Nanobody design against an LprI-family lysozyme inhibitor domain

This site posed a problem of mixed chemistry: its largely helical surface set leucine, isoleucine and aromatic side chains among arginines and acidic residues. A binder had to cover the greasy parts without stranding charges away from water. The target was a lysozyme inhibitor LprI N-terminal domain-containing protein from Burkholderiales, possibly one domain of it, and the binder was a nanobody. All structures and binding outcomes here were computed predictions, not measurements.

Target sequence: MFRHLVIVTCAALLGHTAAAQSEAASAPPNPFFLEAADCAAAFEARVIERKAQPRSEARNQAILHDTELGFVYIGVAYRRGLRNPAADEMLKAAEKRWSQLSKRDQAKRLASCVTQAEQLMEDVSGLERFIVKNRASARVDRLLEKEAQATQAKP

Starting nanobody: QVQLVESGGGLAKPGGSLRLSCVATGTIKSNDLLGWYRQAPGKDRELVAEIFGKRITNYADSVKGRFTISRDDAKNAVYLQMSDLKSEDTAVYYCNIIRFDDDGPFDPGDDYWGQGTRVTVSS

Co-folded model of the target and the binder:
């Protein structure tokens, strides 16, 4: 009988922790998941920076590469058990940690992230590598199409 | 929202065959990653086979050459043809779809799981 009772811990039972339902006690995050989130945040930040640069083929290829590296990190983390909504929450926390780093420490993290993400790209299955590159290419193609349309629409 | 219903499990003899089916509610998209996982008693869930697009596949080493994954997007279905079954193949088999979100920051996509179908291989 107790196995059929789904006890939904209602946040309304505890006024001081009601808003923190997702902060229930849990095991420490997998170190790899933290690394993947921190590196995904780093690559996202660099893609944003590159988007603001003057348009060029070299800039577009750099965006594509960073996007591939971000997707392979998150893809491997998924294979190791990282799921939404935890993935989204960890990425948001990683973006905050990234914003608190000095420029010097950001550069050091990016260098480490690139080295590790390139190793992951070599180690994943051919199917996973294809998915990563396919997703990255599709995302960058949409970016470039939006940029072309905005340039044509300017008075 | 996708719901998955597996079927085709049951009792088999060593060396026998079974065909598992998984039917999705809603439309399977061409860029969905479709897969079969299994969980034996007391063990972790493990990947068995997965397919992306029409023919890009990946198999666990323990089933390579014996199992074949296929998809039929018109029927919203994914299949696992199991041949040369062994006692080690005894497990609950789960169908899985990973649907990628192309918007927003990097994420692993959303996954959907069926309730599982039991396969027992015994002499």
């Amino acid at each position: 009988m107790f196995r059929h009772l789904v006890i939904v811990t209602c946040a309304a039972l505890l006024g001081h922790t009601a808003a923190a339902q997702s902060e229930a006690a849990s095991a420490p995050p997998n170190p790899f998941f933290l690394e993947a989130a921190d590196c995904a945040a780093a690559f996202e930040a660099r893609v944003i920076e590159r988007k603001a640069q003057p348009r060029s083929e070299a800039r577009n290829q750099a965006i594509l590469h960073d996007t591939e590296l971000g997707f392979v990190y998150i893809g491997v983390a998924y294979r190791r058990g990282l799921r939404n909504p935890a993935a989204d929450e960890m990425l948001k926390a990683a973006e905050k940690r990234w914003s608190q780093l000095s420029k010097r420490d950001q550069a050091k993290r990016l260098a480490s992230c690139v080295t590790q993400a390139e190793q992951l790209m070599e180690d994943v299955s051919g199917l996973e590598r294809f998915i990563v590159k396919n997703r990255a290419s599709a995302r960058v193609d949409r970016l470039l199409e939006k940029e072309a349309q905005a340039t044509q629409a300017k008075p | 929202q996708v719901q998955l219903v597996e079927s085709g499990g049951g009792l088999a003899k060593p060396g026998g065959s079974l065909r598992l089916s998984c039917v999705a509610t809603g439309t399977i998209k061409s860029n969905d990653l479709l897969g079969w996982y299994r969980q034996a008693p007391g063990k972790d869930r493990e990947l068995v086979a997965e397919i992306f697009g029409k023919r890009i596949t990946n198999y666990a080493d323990s089933v390579k050459g014996r199992f074949t994954i296929s998809r039929d997007d018109a029927k919203n279905a994914v299949y696992l043809q199991m041949s040369d079954l062994k006692s080690e193949d005894t497990a609950v088999y789960y169908c899985n779809i990973i649907r990628f979100d192309d918007d927003g920051p990097f994420d692993p996509g959303d996954d959907y799981w069926g309730q599982g179908t039991r396969v027992t291989v015994s002499s």

Numbering runs sequentially along each chain, not by an antibody scheme. Substitutions were always in the nanobody, and each mutant was compared with its parent, the best design up to that point.

Carrying P105W in CDR3, the nanobody was predicted to attach about as firmly as the parent. Proline had touched target L91, whereas tryptophan lay against F43, E44, V47 and T67. It took over contacts from nanobody F106, which moved toward target A36, A37 and L82, so the extra bulk apparently just redistributed the packing. The parent was kept.

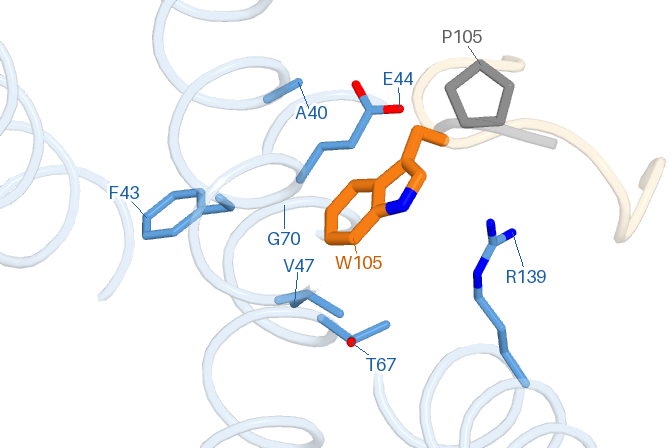
P105W near target F43, E44, V47 and T67, with the old side chain gray, the new one orange and target residues blue. Throughout, dashed lines are the polar contacts of just the one model drawn; the discussion ignores those that don't recur across predictions.

Swapping in D111Y left a weaker predicted binder. This CDR3 aspartate had rested on target Y78 and formed a salt bridge with R83. Tyrosine touched both and hydrogen-bonded to R83, but probably could not make up for the missing charge. Nanobody D110 also lost its hydrogen bond to target N84.

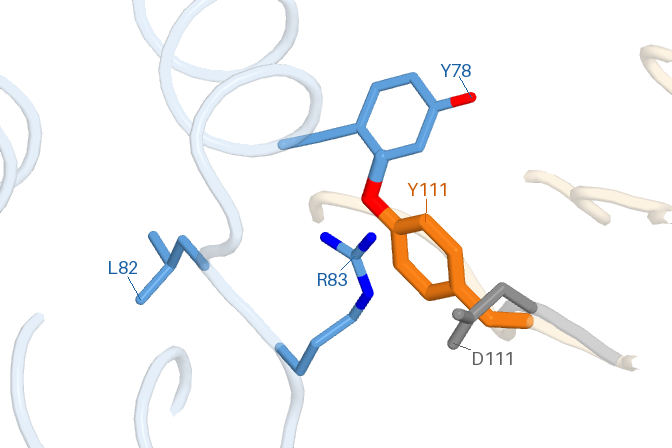
D111Y beside target Y78, L82 and R83, with the old binder laid onto the new pose.

With I56P/G104R/F106W in place, the model fell far short of the parent. Proline gave up the CDR2 contacts with target L127 and F130. In CDR3, arginine paired with target D88 where glycine had made a backbone hydrogen bond to R139, and tryptophan kept only part of the phenylalanine's site while reaching I74 and L91. The nanobody shifted, and its L33 and F52 also left target L127.

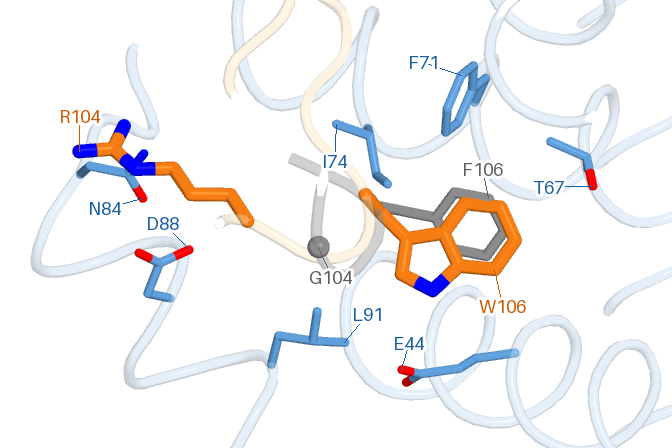
F106W and G104R among target E44, F71, I74, D88 and L91.

Carrying F52I/F100R/G104S, the nanobody was predicted to attach far less firmly and could not be placed reliably. In the parent, F52 in CDR2 covered target L127, F130 and I131, and F100 in CDR3 lay on I131 and R135. Removing both rings and putting a positive charge near R135 plausibly hurt, though the serine could also have contributed.

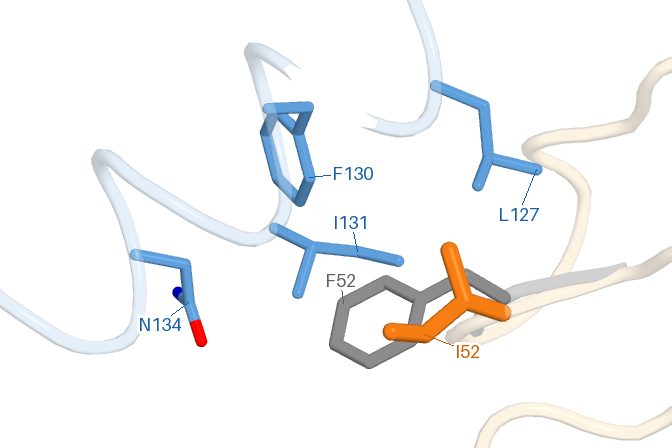
F52I near target L127, F130 and I131, with the mutant laid onto the parent's pose.

Swapping in E50D/D102N/P108I gave a far weaker predicted binder with no dependable binding mode. The substitutions shortened the CDR2 acid that paired with target R79, neutralized the CDR3 acid that paired with R142, and replaced a proline nestled against I74, Y78 and A87. Their separate effects could not be told apart.

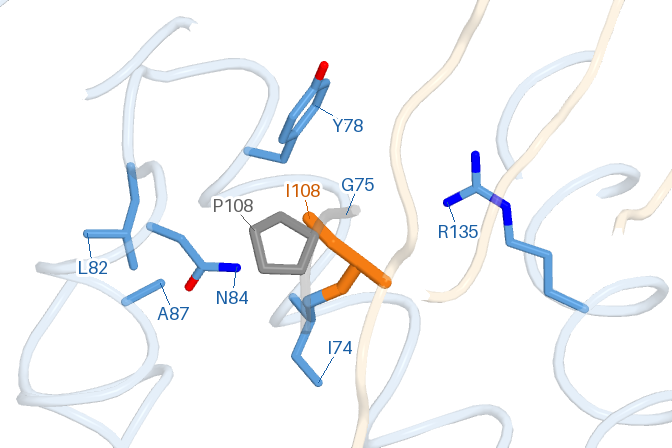
P108I near target I74, Y78 and A87.

With D103E/F106K/D111Y in place, predicted binding was far below the parent's, and the docking was again uncertain. D103 had only grazed target R139 and R142. Lysine put a charge where F106 had occupied a mostly nonpolar site including target A40, F43 and F71, a likely penalty on top of the already unfavorable D111Y.

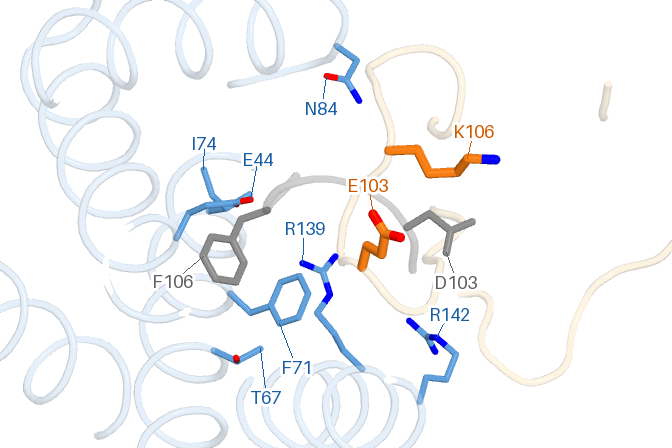
F106K and D103E near target E44, F71, R139 and R142, with the mutant laid onto the parent's pose.

Carrying F52N/F100L/P105Y/P108L, the nanobody was expected to hold far less firmly. Asparagine abandoned the target's hydrophobic L127/F130/I131 patch, and L100 moved to target R139. Y105 hydrogen-bonded to target T67 and L108 reached R83, but the nanobody sat differently, losing its L33 contacts and the bridge from its E50 to target R79. New CDR3 contacts apparently could not offset these losses.

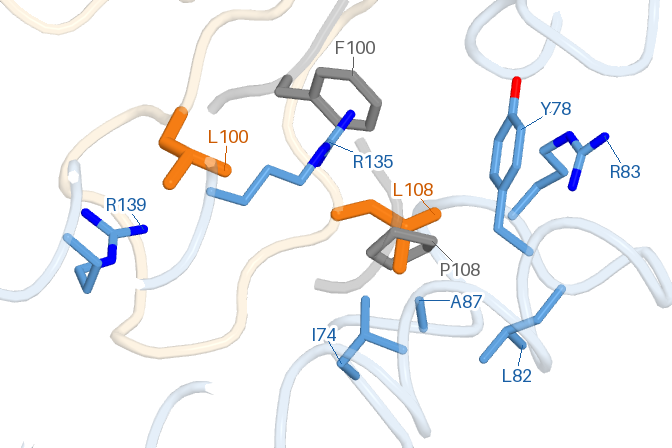
P108L and F100L among target Y78, R83, A87, R135 and R139.

Swapping in G109P produced a stronger predicted binder, which became the parent. Glycine had only brushed target N84, while proline rested against Y78, taking over that contact from nanobody P108. The gain came despite the loss of the hydrogen bond from nanobody D110 to target N84. Proline probably helped by offering the tyrosine a nonpolar ring, and may also have stiffened CDR3.

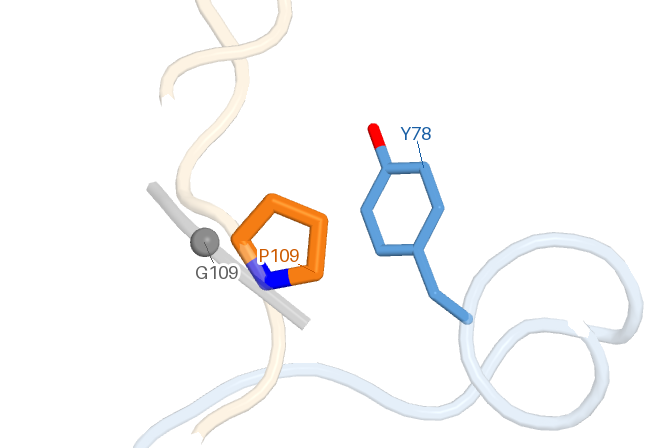
G109P beside target Y78.

With S30D/F106G/P109G/D111R in place, the model lagged far behind the parent. Position 30 in CDR1 stayed clear of the target. The glycines gave up the broad contact of F106 and the contact of P109 with target Y78, while arginine removed the salt bridge to R83. The nanobody repositioned, plausibly because CDR3 had lost several supports at once.

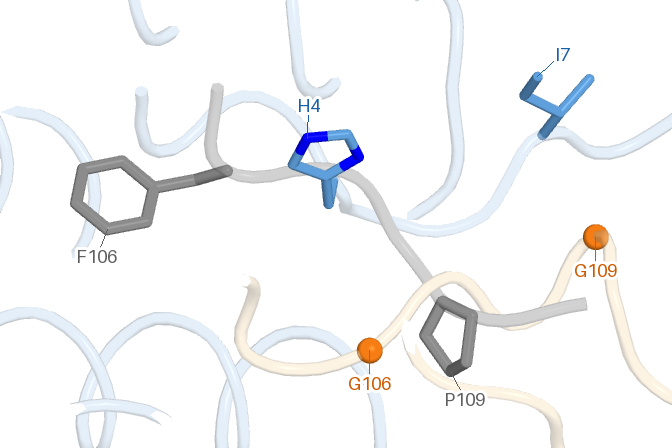
F106G and P109G with target H4 and I7, the old binder laid onto the new pose.

Carrying E50F/F100Q/F106I/P108L, the nanobody was predicted to attach far less firmly. F50 touched target L127 and F130 but could not pair with R79, Q100 left I131, and I106 covered less of the old site. L108 spread over target I74, Y78, L82, R83 and A87, yet the binding mode changed and nanobody F52 lost target F130.

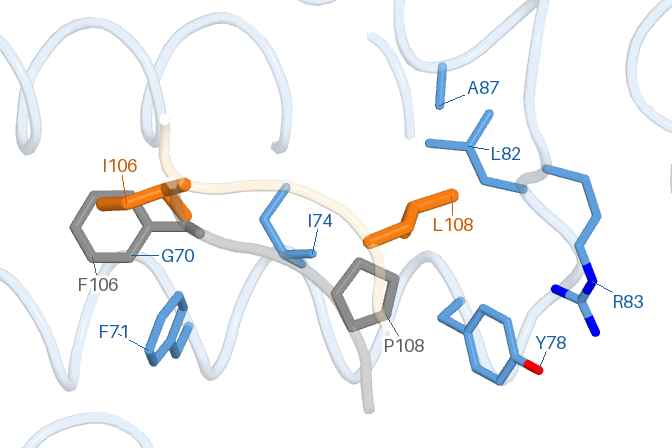
F106I and P108L among target F71, I74, Y78, R83 and A87.

Swapping in N58F/F100T/D102N/F106Y left a far weaker predicted binder whose placement was unreliable. In the parent, N58 in CDR2 touched target L127, F100 covered I131, and D102 paired with R135. Losing that ring and that charge may have mattered, but the result gave no separate verdict on any substitution, including the added hydroxyl at 106.

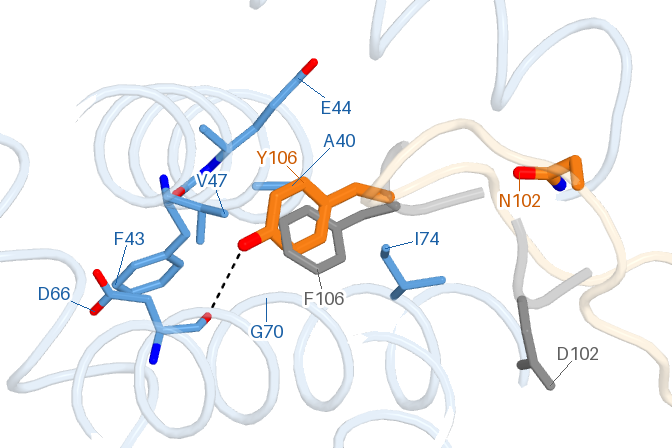
F106Y and D102N, shown with target A40, F43, E44 and I74.

With P105K/F106Y/D107G/P108L in place, the nanobody was predicted to outbind the parent, and it replaced it. Where proline had hardly engaged the target, K105 formed a salt bridge with E95 and a backbone hydrogen bond to R139. Y106 hydrogen-bonded to target E95 as well, and lay against A40, A41, E44, I74 and L91. G107 removed an acid close to target D88 and bonded through its backbone to R135, while L108 added Y78 and R83 to the proline's contacts. Better charge matching and fuller packing were plausible reasons, although no substitution was tested alone. F106Y and P108L had both appeared in poor mutants, so their context mattered.

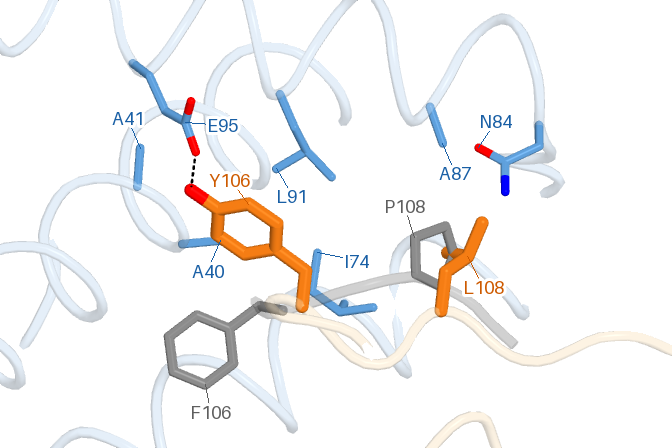
F106Y and P108L among target A40, A41, I74, A87, L91 and E95.

Carrying I51W/I98V/F100H, the nanobody was expected to attach less firmly. Position 51 in CDR2 went from a marginal touch on target L127 to no lasting contact, while valine in CDR3 preserved the contact with Y78. The more polar histidine kept target R135 but lost I131, and nanobody L33 lost target L127, suggesting poorer coverage of that patch.

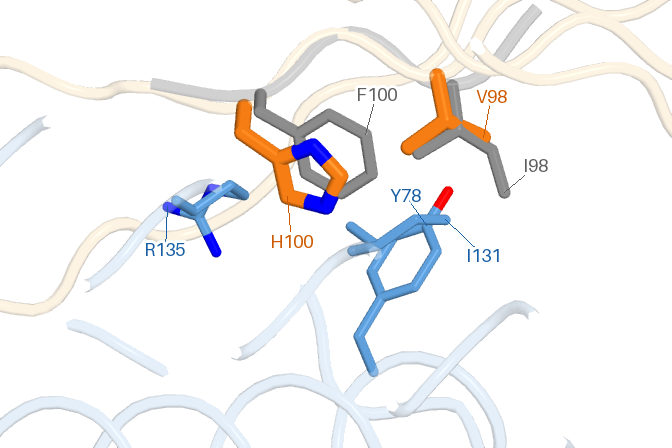
F100H and I98V near target Y78, I131 and R135.

Swapping in I56M/L108E/P109V gave a weaker predicted binder. Methionine and valine retained their predecessors' contacts. Glutamate gave up the leucine's packing against target I74, Y78, R83 and A87 and sat near the like-charged D88, making it the likeliest cause. The nanobody also shifted, and its I98 left target Y78.

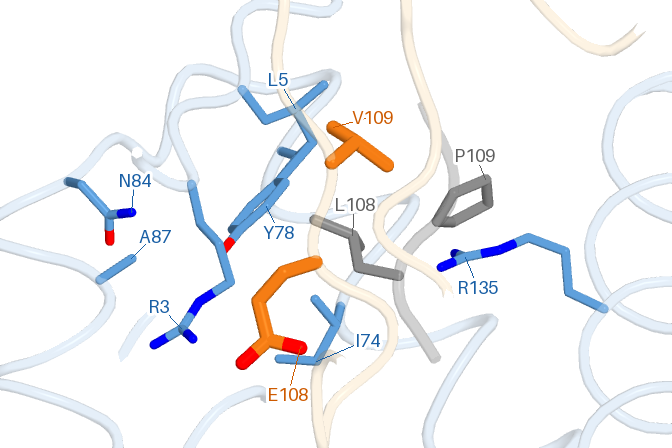
L108E and P109V near target I74, Y78, A87 and R135.

With L33M in place, the model underperformed the parent. This CDR1 residue touched target L127 and I131 both before and after, and the only loss was a distant one, between nanobody L108 and target A87. The contacts did not clearly explain the result.

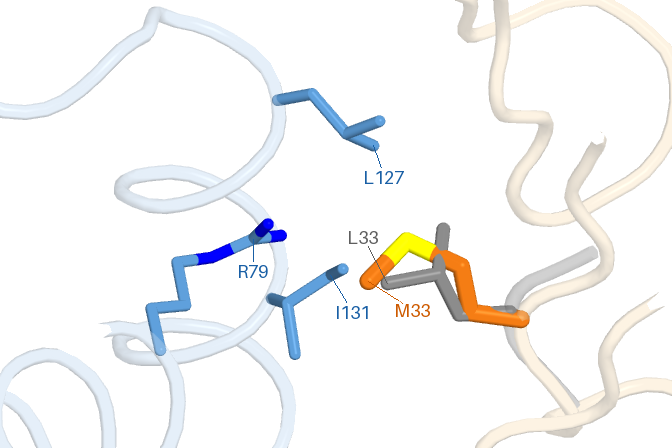
L33M beside target R79, L127 and I131.

Carrying I98V/D102E/D111E, the nanobody was predicted to attach more firmly and became the parent. V98 stayed on target Y78. E102 kept the backbone hydrogen bonds to R139 and R142 but lost the salt bridge to R135. E111 retained its hydrogen bond to Y78 and its bridge to R83, and now also lay against that arginine. Nanobody L108 traded target A87 for N84. The longer acid at 111 may have fitted better, but the gain belonged to the whole set.

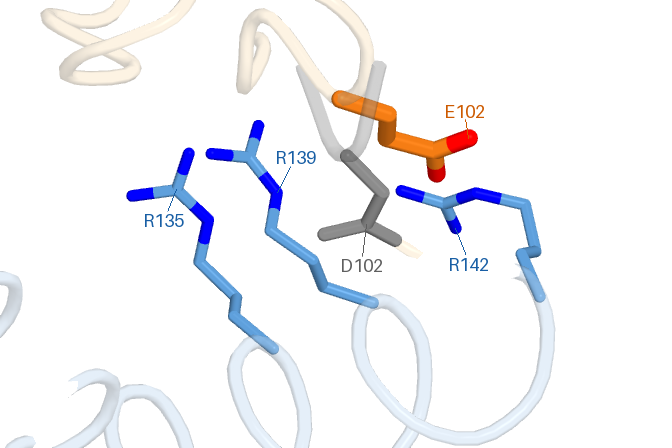
D102E near target R135, R139 and R142.

Swapping in F52L/F100E/P109A left a far weaker predicted binder. Leucine held only I131 of the target's hydrophobic patch, glutamate left I131 and R135 to pair with R139, and alanine lost Y78. The nanobody shifted, and the new salt bridge apparently did not repay the lost nonpolar contact.

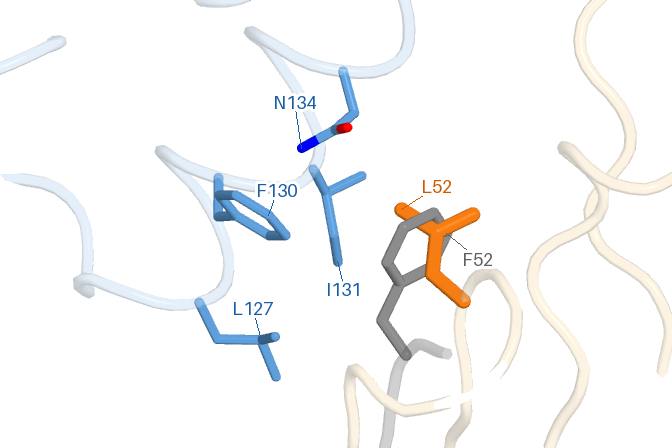
F52L near target L127, F130 and I131.

With V98I/F100Y/L108P/P109E in place, predicted binding fell far below the parent's. I98 and Y100 preserved the old contacts, but P108 kept only target Y78, and E109 made no stable contact. As the nanobody moved, its E102 lost the backbone bonds to target R139 and R142. Reduced packing at 108 and 109 was a plausible cause.

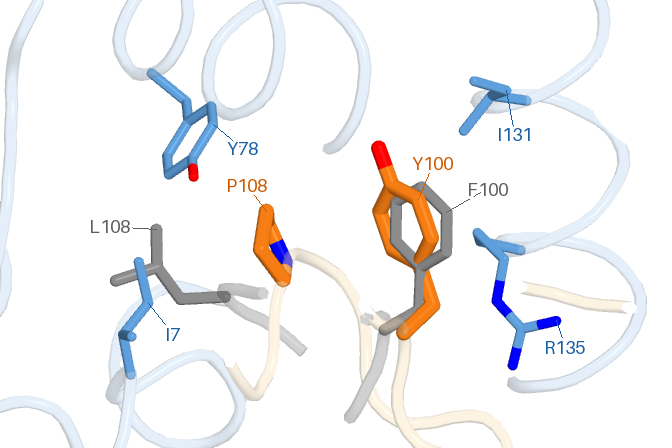
L108P and F100Y near target Y78, I131 and R135, with the old binder laid onto the new pose.

The best design overall carried I98V/D102E/P105K/F106Y/D107G/P108L/G109P/D111E, all in CDR3. It was predicted to bind far better than the starting nanobody, with a confidently modelled interface.

Final nanobody: QVQLVESGGGLAKPGGSLRLSCVATGTIKSNDLLGWYRQAPGKDRELVAEIFGKRITNYADSVKGRFTISRDDAKNAVYLQMSDLKSEDTAVYYCNIVRFDEDGKYGLPDEYWGQGTRVTVSS

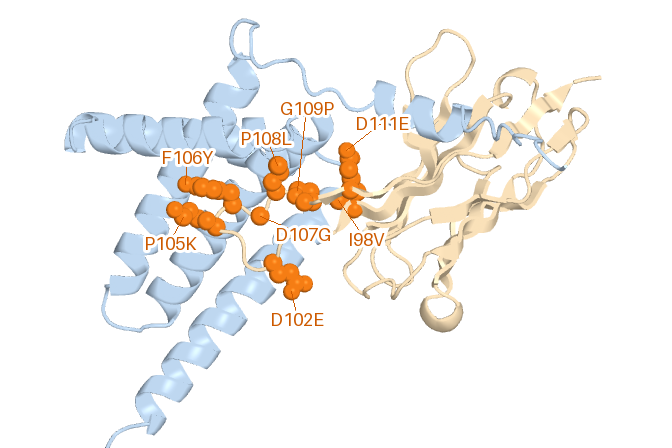
The whole final complex, with the target pale blue, the binder pale orange and side chains that differ from the start as orange spheres.

The predictions favored covering the target's L127/F130/I131 patch with nonpolar side chains at nanobody L33, F52, I56 and F100, alongside E50 paired with target R79. Every mutant that replaced either phenylalanine fared worse, although each carried other substitutions too. Around target Y78, they favored small or medium nonpolar residues at 98, 108 and 109, with proline at 109 the only gain traced to a single substitution, and an acid at 111 to meet target R83.

Elsewhere in CDR3, the favored combination was lysine at 105 and tyrosine at 106 facing target E95, glycine at 107, and an acid at 102, with the loop's backbone hydrogen-bonding to target R135, R139 and R142. The predictions argued against acids near target D88, small or charged residues at 106, and new contacts bought at the cost of uncovering the hydrophobic patch.